# Editing an antibody against nucleoredoxin-like protein 2

An arginine on a target helix stands out at this site, with side chains from both antibody chains gathered around it. The target is nucleoredoxin-like protein 2 isoform X2 from *Dinothrombium tinctorium*, and the binder is an antibody Fv.

Target sequence: MDLIENIQLVRKDGTQVSSSEVFSKQLIGFYFGAGWCAPCRIFTTLLADAYNQIKRDGHEFEIIYVSSDQNVQKFQSYFSELHGDWLAIPFRHEAIKALRQRFRIKGVPVLVIIRTDGTVITDEGRADIQAKGVHAFEHWISQAK

Starting design: VH: EVQLVESGGGLVQPKGSLKLSCAASGFIFSFYVMNWVRQAPGKGLEWVARIRPKSKGYVTYYADSVKDRFTISRDDSQSMLYLQMNNLKTEDTAMYYCVRGNSIYWGQGTSVTVSS VL: DIQMTQSPASLSASVGETVTITCRASGNIKNDLAWFQQKQGKSPQLLVYNANILLDGVPSRFSGSGSGTQYSLKINSLQPEDFGSYYCQHSYSFSVTFGGGTKLEIK

This is the structural model for those sequences.
């Protein structure tokens, strides 16, 4: 995953985490969203619940929020108030555009699930979370070839 | 239903060896990080070893107290977790638990006594 | 490795009382903190995960709190079945560490 190599990702409290810590995980979810998007606000709470339970099961999973918020204040407010304890790409970092192009993102919310070697498992992660909740992770792992 | 059933415990002399097994059922074993945790009589819980899934290369981690003496391994085709214990010491006397991931599912344990 | 300091080591309390058990980590464990209950002769049972999330089926009189390096388990209105041993556990890195435990005894 060259696109996020050497990026300092941000936590909700503003502390930074090296992207290398994410590459130690089994699966990564890129969550494309924005606080102005009402479906995103609803999905974010479902995703946070599932994320907490996936971590409870000991699964090595991380989510990286890829923001389309209009300004840094709205990004920070949305991320701190509604998101789970995952990570985000820094506001308006060049990687945001690159990720959108790589995964051909045309709208939000979208959840793309990948292996850390760059293999895309699914770009229908939103639907999987809505249908399966915590069991989405086992579904994604079973699709590995 | 998730089940973890340990076996292979018993009485063994110091410097001896013993191999513990854990039979897993009710879940797809190959997806999970697996652990051994032990508890000496009247003492607290001590993590012993961890093994990651095949997708992460079966990487293993050990507590310092057992490093170079114990080996954790797994057979995903049989849904089995193992702990090979060599050069046993009286301090290794404990109940040994098979644990899935970080928390929720523990076996009933198998007892190991290391005594002259 | 990150060390966990759990206190108190033992605690006597009466049914109906409220107690608090604490764990301090030697480094930031980012809420990857769980609380376990162990009754004598039984395997440990998960109560709280991710620092403050109660496992389904665990009575609401249990609650977890904290962040960074300091975490607590609070038990409101103790019941007879709550007496036993309690352990915190972190799994932030690939290693795992338990706190030293707290034995909760009936006064």

All structures and binding effects here are computed, not measured. Binder residues carry HC (heavy chain) or LC (light chain), while unprefixed residues, such as that arginine, R56, belong to the target. Numbering is sequential along each chain. Each candidate is made from and compared with the working design, the best so far.

## HC R100I and LC Y49H

Q: What happens when HC R100I removes a charge and LC Y49H shrinks a ring?

A: Predicted binding is much weaker, so the starting design stays. HC R100, in CDR-H3, forms a salt bridge with D57, and framework residue LC Y49 lies against N52 and R56. The candidate has no reliable pose, and either edit could be responsible.

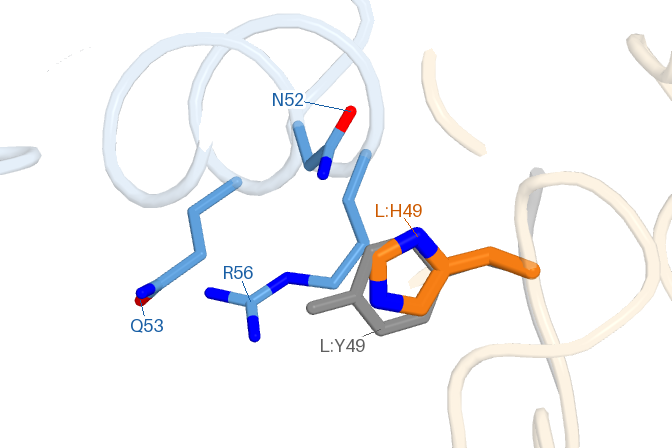
LC Y49H is overlaid on the earlier pose near N52, Q53 and R56, with the old side chain gray, the new one orange and target residues blue. Dashes in these pictures mark polar contacts in a single prediction; the text follows the consensus of the predictions, so the two can differ.

## HC I104F and LC D32E

Q: Is there room for the larger side chains of HC I104F and LC D32E?

A: This candidate is expected to be a far weaker binder and is dropped. HC I104 rests on R56, and LC D32 pairs with K55. The new contacts are uncertain, but the ring may crowd R56, or the longer acid may misalign its salt bridge.

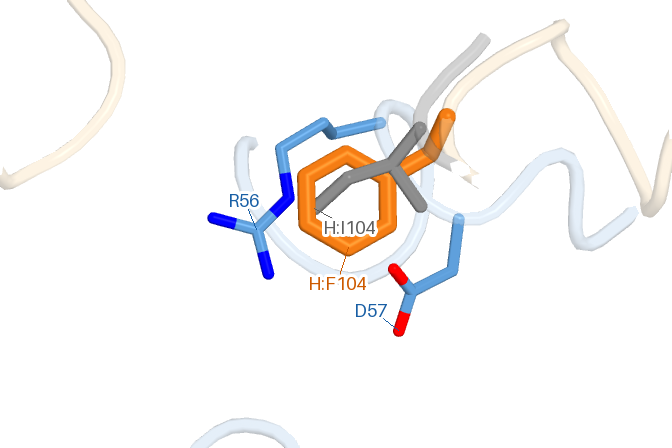
HC I104F is overlaid on the earlier pose beside R56 and D57.

## HC G101F and LC Y49F

Q: How do the phenylalanines of HC G101F and LC Y49F fare?

A: Predicted binding is far weaker, and neither is kept. HC G101 only grazes D57 and G58, while LC Y49 contacts N52 and R56. No dependable pose emerges. A ring may not fit where glycine sits, though the lost tyrosine hydroxyl could also matter.

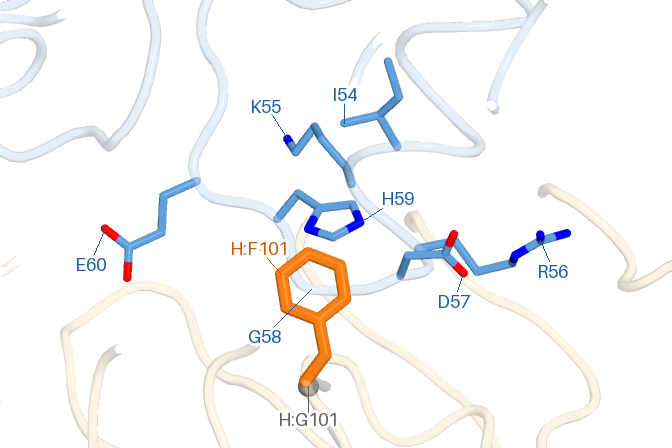
HC G101F is overlaid on the earlier pose along target residues I54 to E60.

## LC L55M and LC S95P

Q: What follows from pairing LC L55M with LC S95P?

A: A much weaker binder is predicted, so the working design stands. LC L55 leans on R56, whereas LC S95 has no lasting target contact. Proline might distort CDR-L3, but the candidate cannot be placed reliably enough to tell.

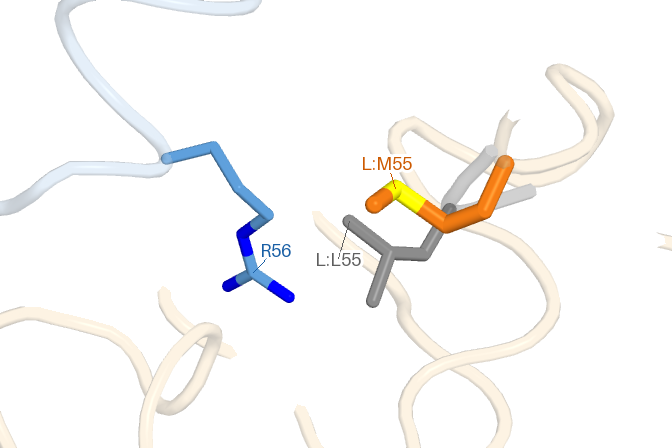
LC L55M appears beside R56.

## HC I104V and LC K30N

Q: What if HC I104V trims a side chain while LC K30N removes a charge?

A: Predicted binding is much stronger, and this becomes the working design. HC V104 still rests on R56. LC K30 holds a positive charge near the positive R11, whereas LC N30 keeps the packing and hydrogen-bonds to the D85 backbone. LC Y92 also gains a hydrogen bond to R11, and LC N50 settles against N52. Relief of repulsion is a plausible cause, although neither edit is tested alone.

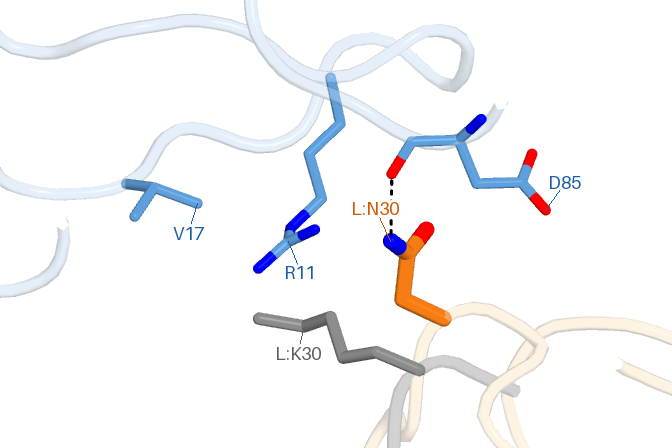
LC K30N is shown with R11, V17 and D85.

## HC S55L and LC L55M

Q: How does LC L55M do alongside HC S55L?

A: The candidate is expected to be a stronger binder, and both edits carry forward. LC M55 preserves the R56 contact. HC L55 gives up serine's hydrogen bond to Q26 and merely brushes Q26, I141 and A144, while HC P53 now meets Q26. Methionine is evidently tolerated here, which casts suspicion on the earlier LC S95P.

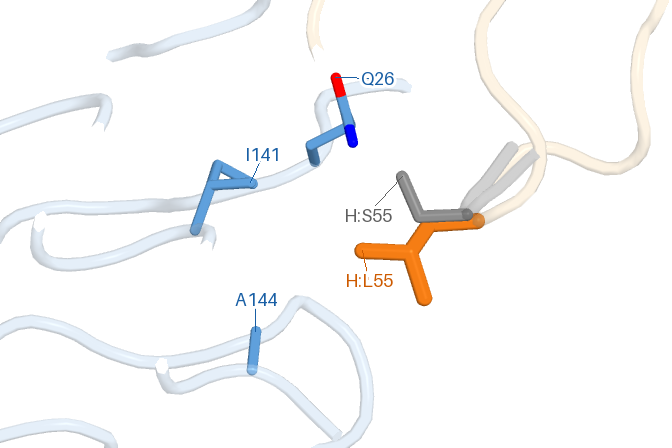
HC S55L sits near Q26, I141 and A144.

## HC K56L and HC S103G

Q: What do HC K56L in CDR-H2 and HC S103G in CDR-H3 do together?

A: Predicted binding is stronger, so both are kept. HC K56 hydrogen-bonds to the S24 and K25 backbones and lies along K25 and Q26; leucine instead nestles against Q26 and E60. HC position 103 makes no steady target contact either way. LC N30 gains a hydrogen bond to R11, but HC V33 leaves E60, HC P53 leaves Q26, and LC N50 loses its bond to the N52 backbone. These mixed changes do not clearly explain the gain.

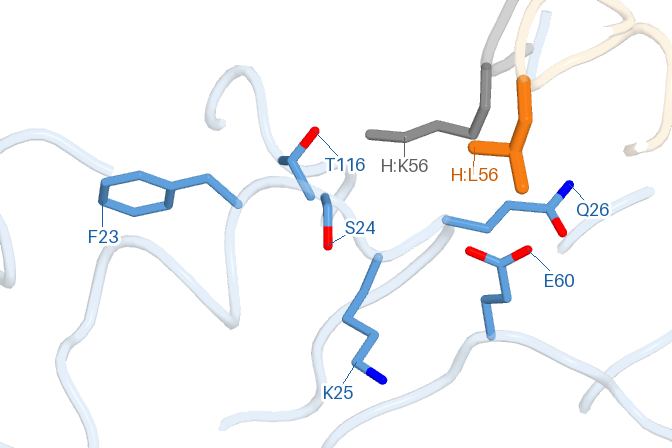
HC K56L is drawn with S24, K25, Q26 and E60.

## HC R52N and HC L55F

Q: What comes of reshaping CDR-H2 with HC R52N and HC L55F?

A: The pair gives much weaker predicted binding and is discarded. HC R52 bonds to the S24 backbone and forms a salt bridge with E60, but asparagine holds neither. HC F55 packs against Q26, L27, I141 and A144, and HC R50 picks up E60. These gains apparently cannot replace the arginine, though the ring may carry its own cost.

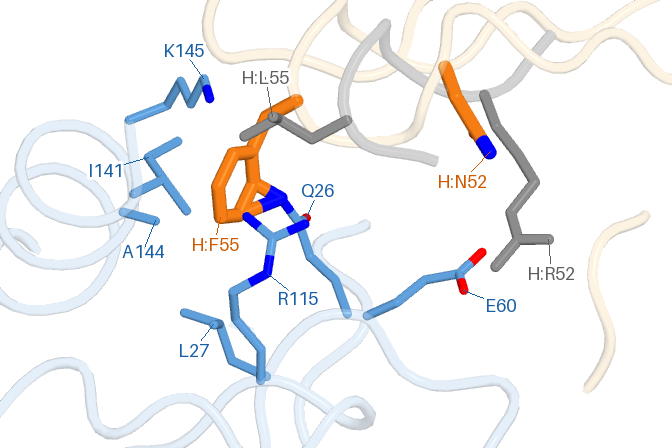
HC L55F and HC R52N appear with Q26, L27, E60, I141 and A144.

## HC L55S, LC N30Y and LC V96L

Q: How does restoring serine through HC L55S combine with LC N30Y and LC V96L?

A: A stronger binder is expected, and all three edits enter the working design. HC S55 recovers its hydrogen bond to Q26. LC Y30 loses asparagine's bonds to R11 and D85 but stays against R11, and aromatic rings often suit arginine's flat end. LC position 96 remains without steady target contact. The credit cannot be divided among the edits.

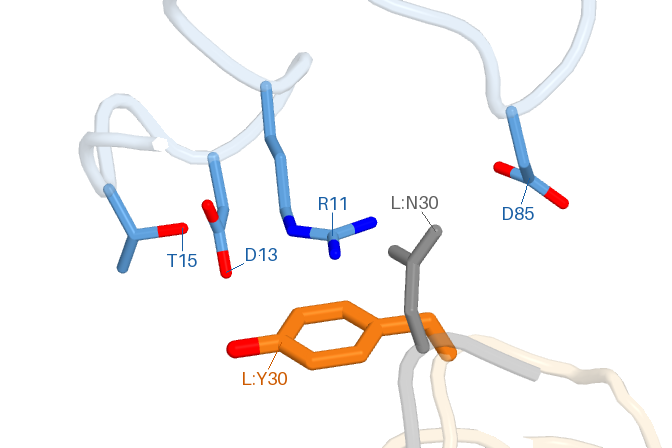
LC N30Y is shown near R11, D13, T15 and D85.

## HC Y32L and HC R52Y

Q: Can HC Y32L and HC R52Y improve the heavy chain's fit?

A: Predicted binding is far weaker, and the edits are set aside. HC Y32 lies against H59 and E138 and hydrogen-bonds to E138, which leucine's side chain cannot do. Tyrosine likewise cannot reproduce the salt bridge from HC R52 to E60. Without a trustworthy pose, both explanations remain inferences.

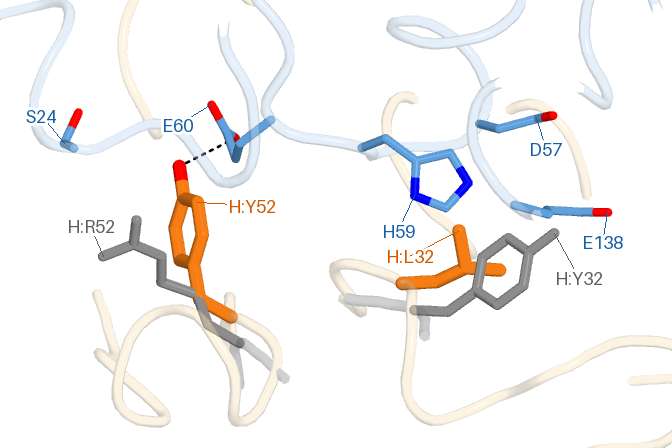
HC Y32L and HC R52Y are drawn with S24, D57, H59, E60 and E138.

## HC G101L and HC N102F

Q: How does CDR-H3 respond to the hydrophobic edits HC G101L and HC N102F?

A: The result is expected to be a much weaker binder and is not kept. HC G101 skims D57 and G58, and HC N102 hydrogen-bonds to the K55 backbone. As with HC G101F, the pose is unresolved, suggesting little room for bulk here.

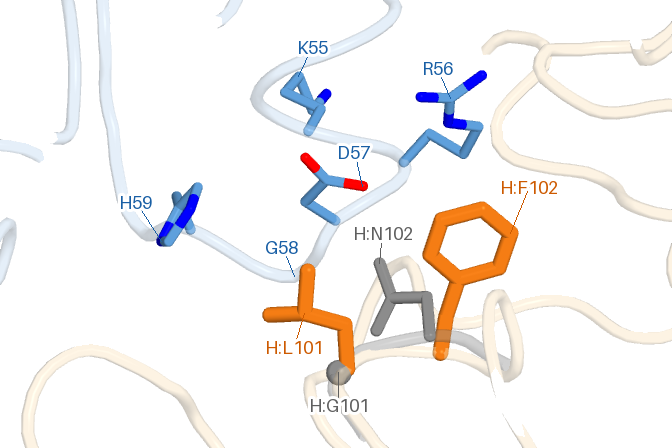
HC G101L and HC N102F are overlaid on the earlier pose along target residues K55 to H59.

## HC S55D, HC R100Y and LC Y30G

Q: What is the combined effect of HC S55D, HC R100Y and LC Y30G?

A: Modelled binding is much weaker, leaving the working design unchanged. HC D55 loses the Q26 hydrogen bond, HC Y100 touches D57 without a salt bridge, and LC G30 scarcely reaches R11. Packing also lapses between HC F31 and S142 and between HC Y32 and E138. New contacts from LC N31 to D85 and LC Y92 to E21 seem insufficient compensation.

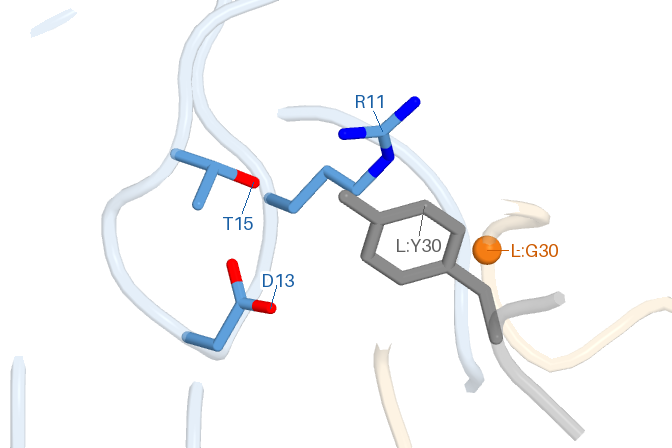
LC Y30G appears beside R11, D13 and T15.

## HC Y32N and LC N31H

Q: Where do HC Y32N and LC N31H lead?

A: Predicted binding is weaker, so neither carries forward. LC H31 keeps the hydrogen bond to D85 and adds packing there. HC N32, however, loses the hold on E138 and hardly reaches D57 or H59, and the salt bridge from HC R100 to D57 disappears. The missing tyrosine looks the likelier cause.

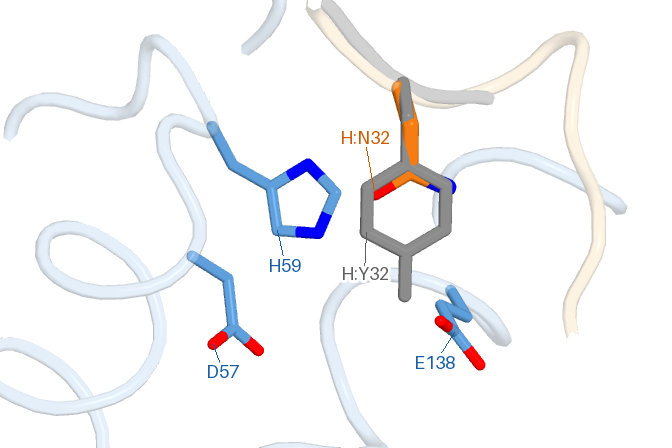
HC Y32N is shown with D57, H59 and E138.

## LC Y49L, LC N50T and LC F94R

Q: How does the light chain take LC Y49L, LC N50T and LC F94R?

A: This candidate is expected to be a far weaker binder and is dropped. LC Y49 covers N52, Q53 and R56, whereas leucine makes only glancing contact. LC T50 touches N52 without the hydrogen bond, and LC R94 loses phenylalanine's faint contact with E60. The salt bridge from LC D32 to K55 and the packing of LC M55 on R56 also vanish. The light chain seems to loosen, despite new heavy chain contacts at R56 and D57.

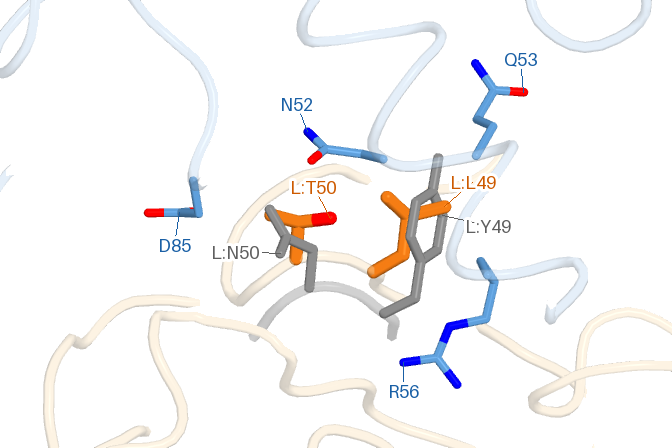
LC Y49L and LC N50T appear with N52, Q53, R56 and D85.

## What this target wants

The best design comes from the candidate with HC L55S, LC N30Y and LC V96L. Relative to the start, it carries HC K56L, HC S103G, HC I104V, LC K30Y, LC L55M and LC V96L. Its predicted binding is much stronger, and its interface is confidently modelled.

Final design: VH: EVQLVESGGGLVQPKGSLKLSCAASGFIFSFYVMNWVRQAPGKGLEWVARIRPKSLGYVTYYADSVKDRFTISRDDSQSMLYLQMNNLKTEDTAMYYCVRGNGVYWGQGTSVTVSS VL: DIQMTQSPASLSASVGETVTITCRASGNIYNDLAWFQQKQGKSPQLLVYNANILMDGVPSRFSGSGSGTQYSLKINSLQPEDFGSYYCQHSYSFSLTFGGGTKLEIK

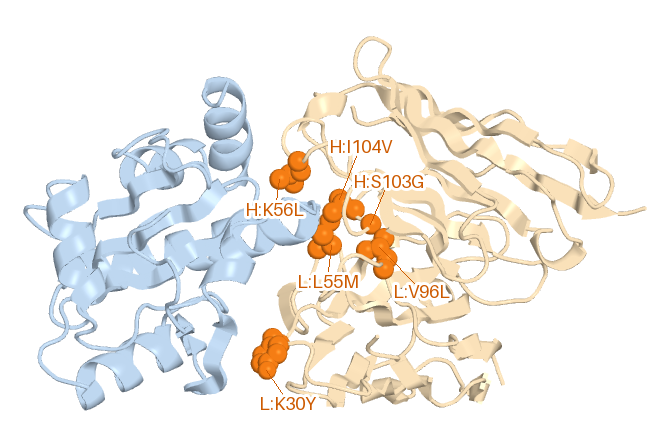
The final complex shows the target in pale blue and the binder in pale orange, with side chains that differ from the start as orange spheres.

The predictions favor complementary charges: HC R52 for E60, HC R100 for D57 and LC D32 for K55. They favor tyrosine at HC 32, against H59 and E138, and at LC 49, where it joins the hydrophobic HC V104, LC L46 and LC M55 around R56. Near R11, they prefer a neutral LC 30 large enough to pack, such as tyrosine or asparagine. Beside Q26, the best design uses a hydrogen bond from HC S55 and packing from HC L56.

They disfavor bulk at HC 101, a positive charge beside R11, and the loss of those salt bridges or tyrosines. Because every candidate combines edits, each preference remains an inference.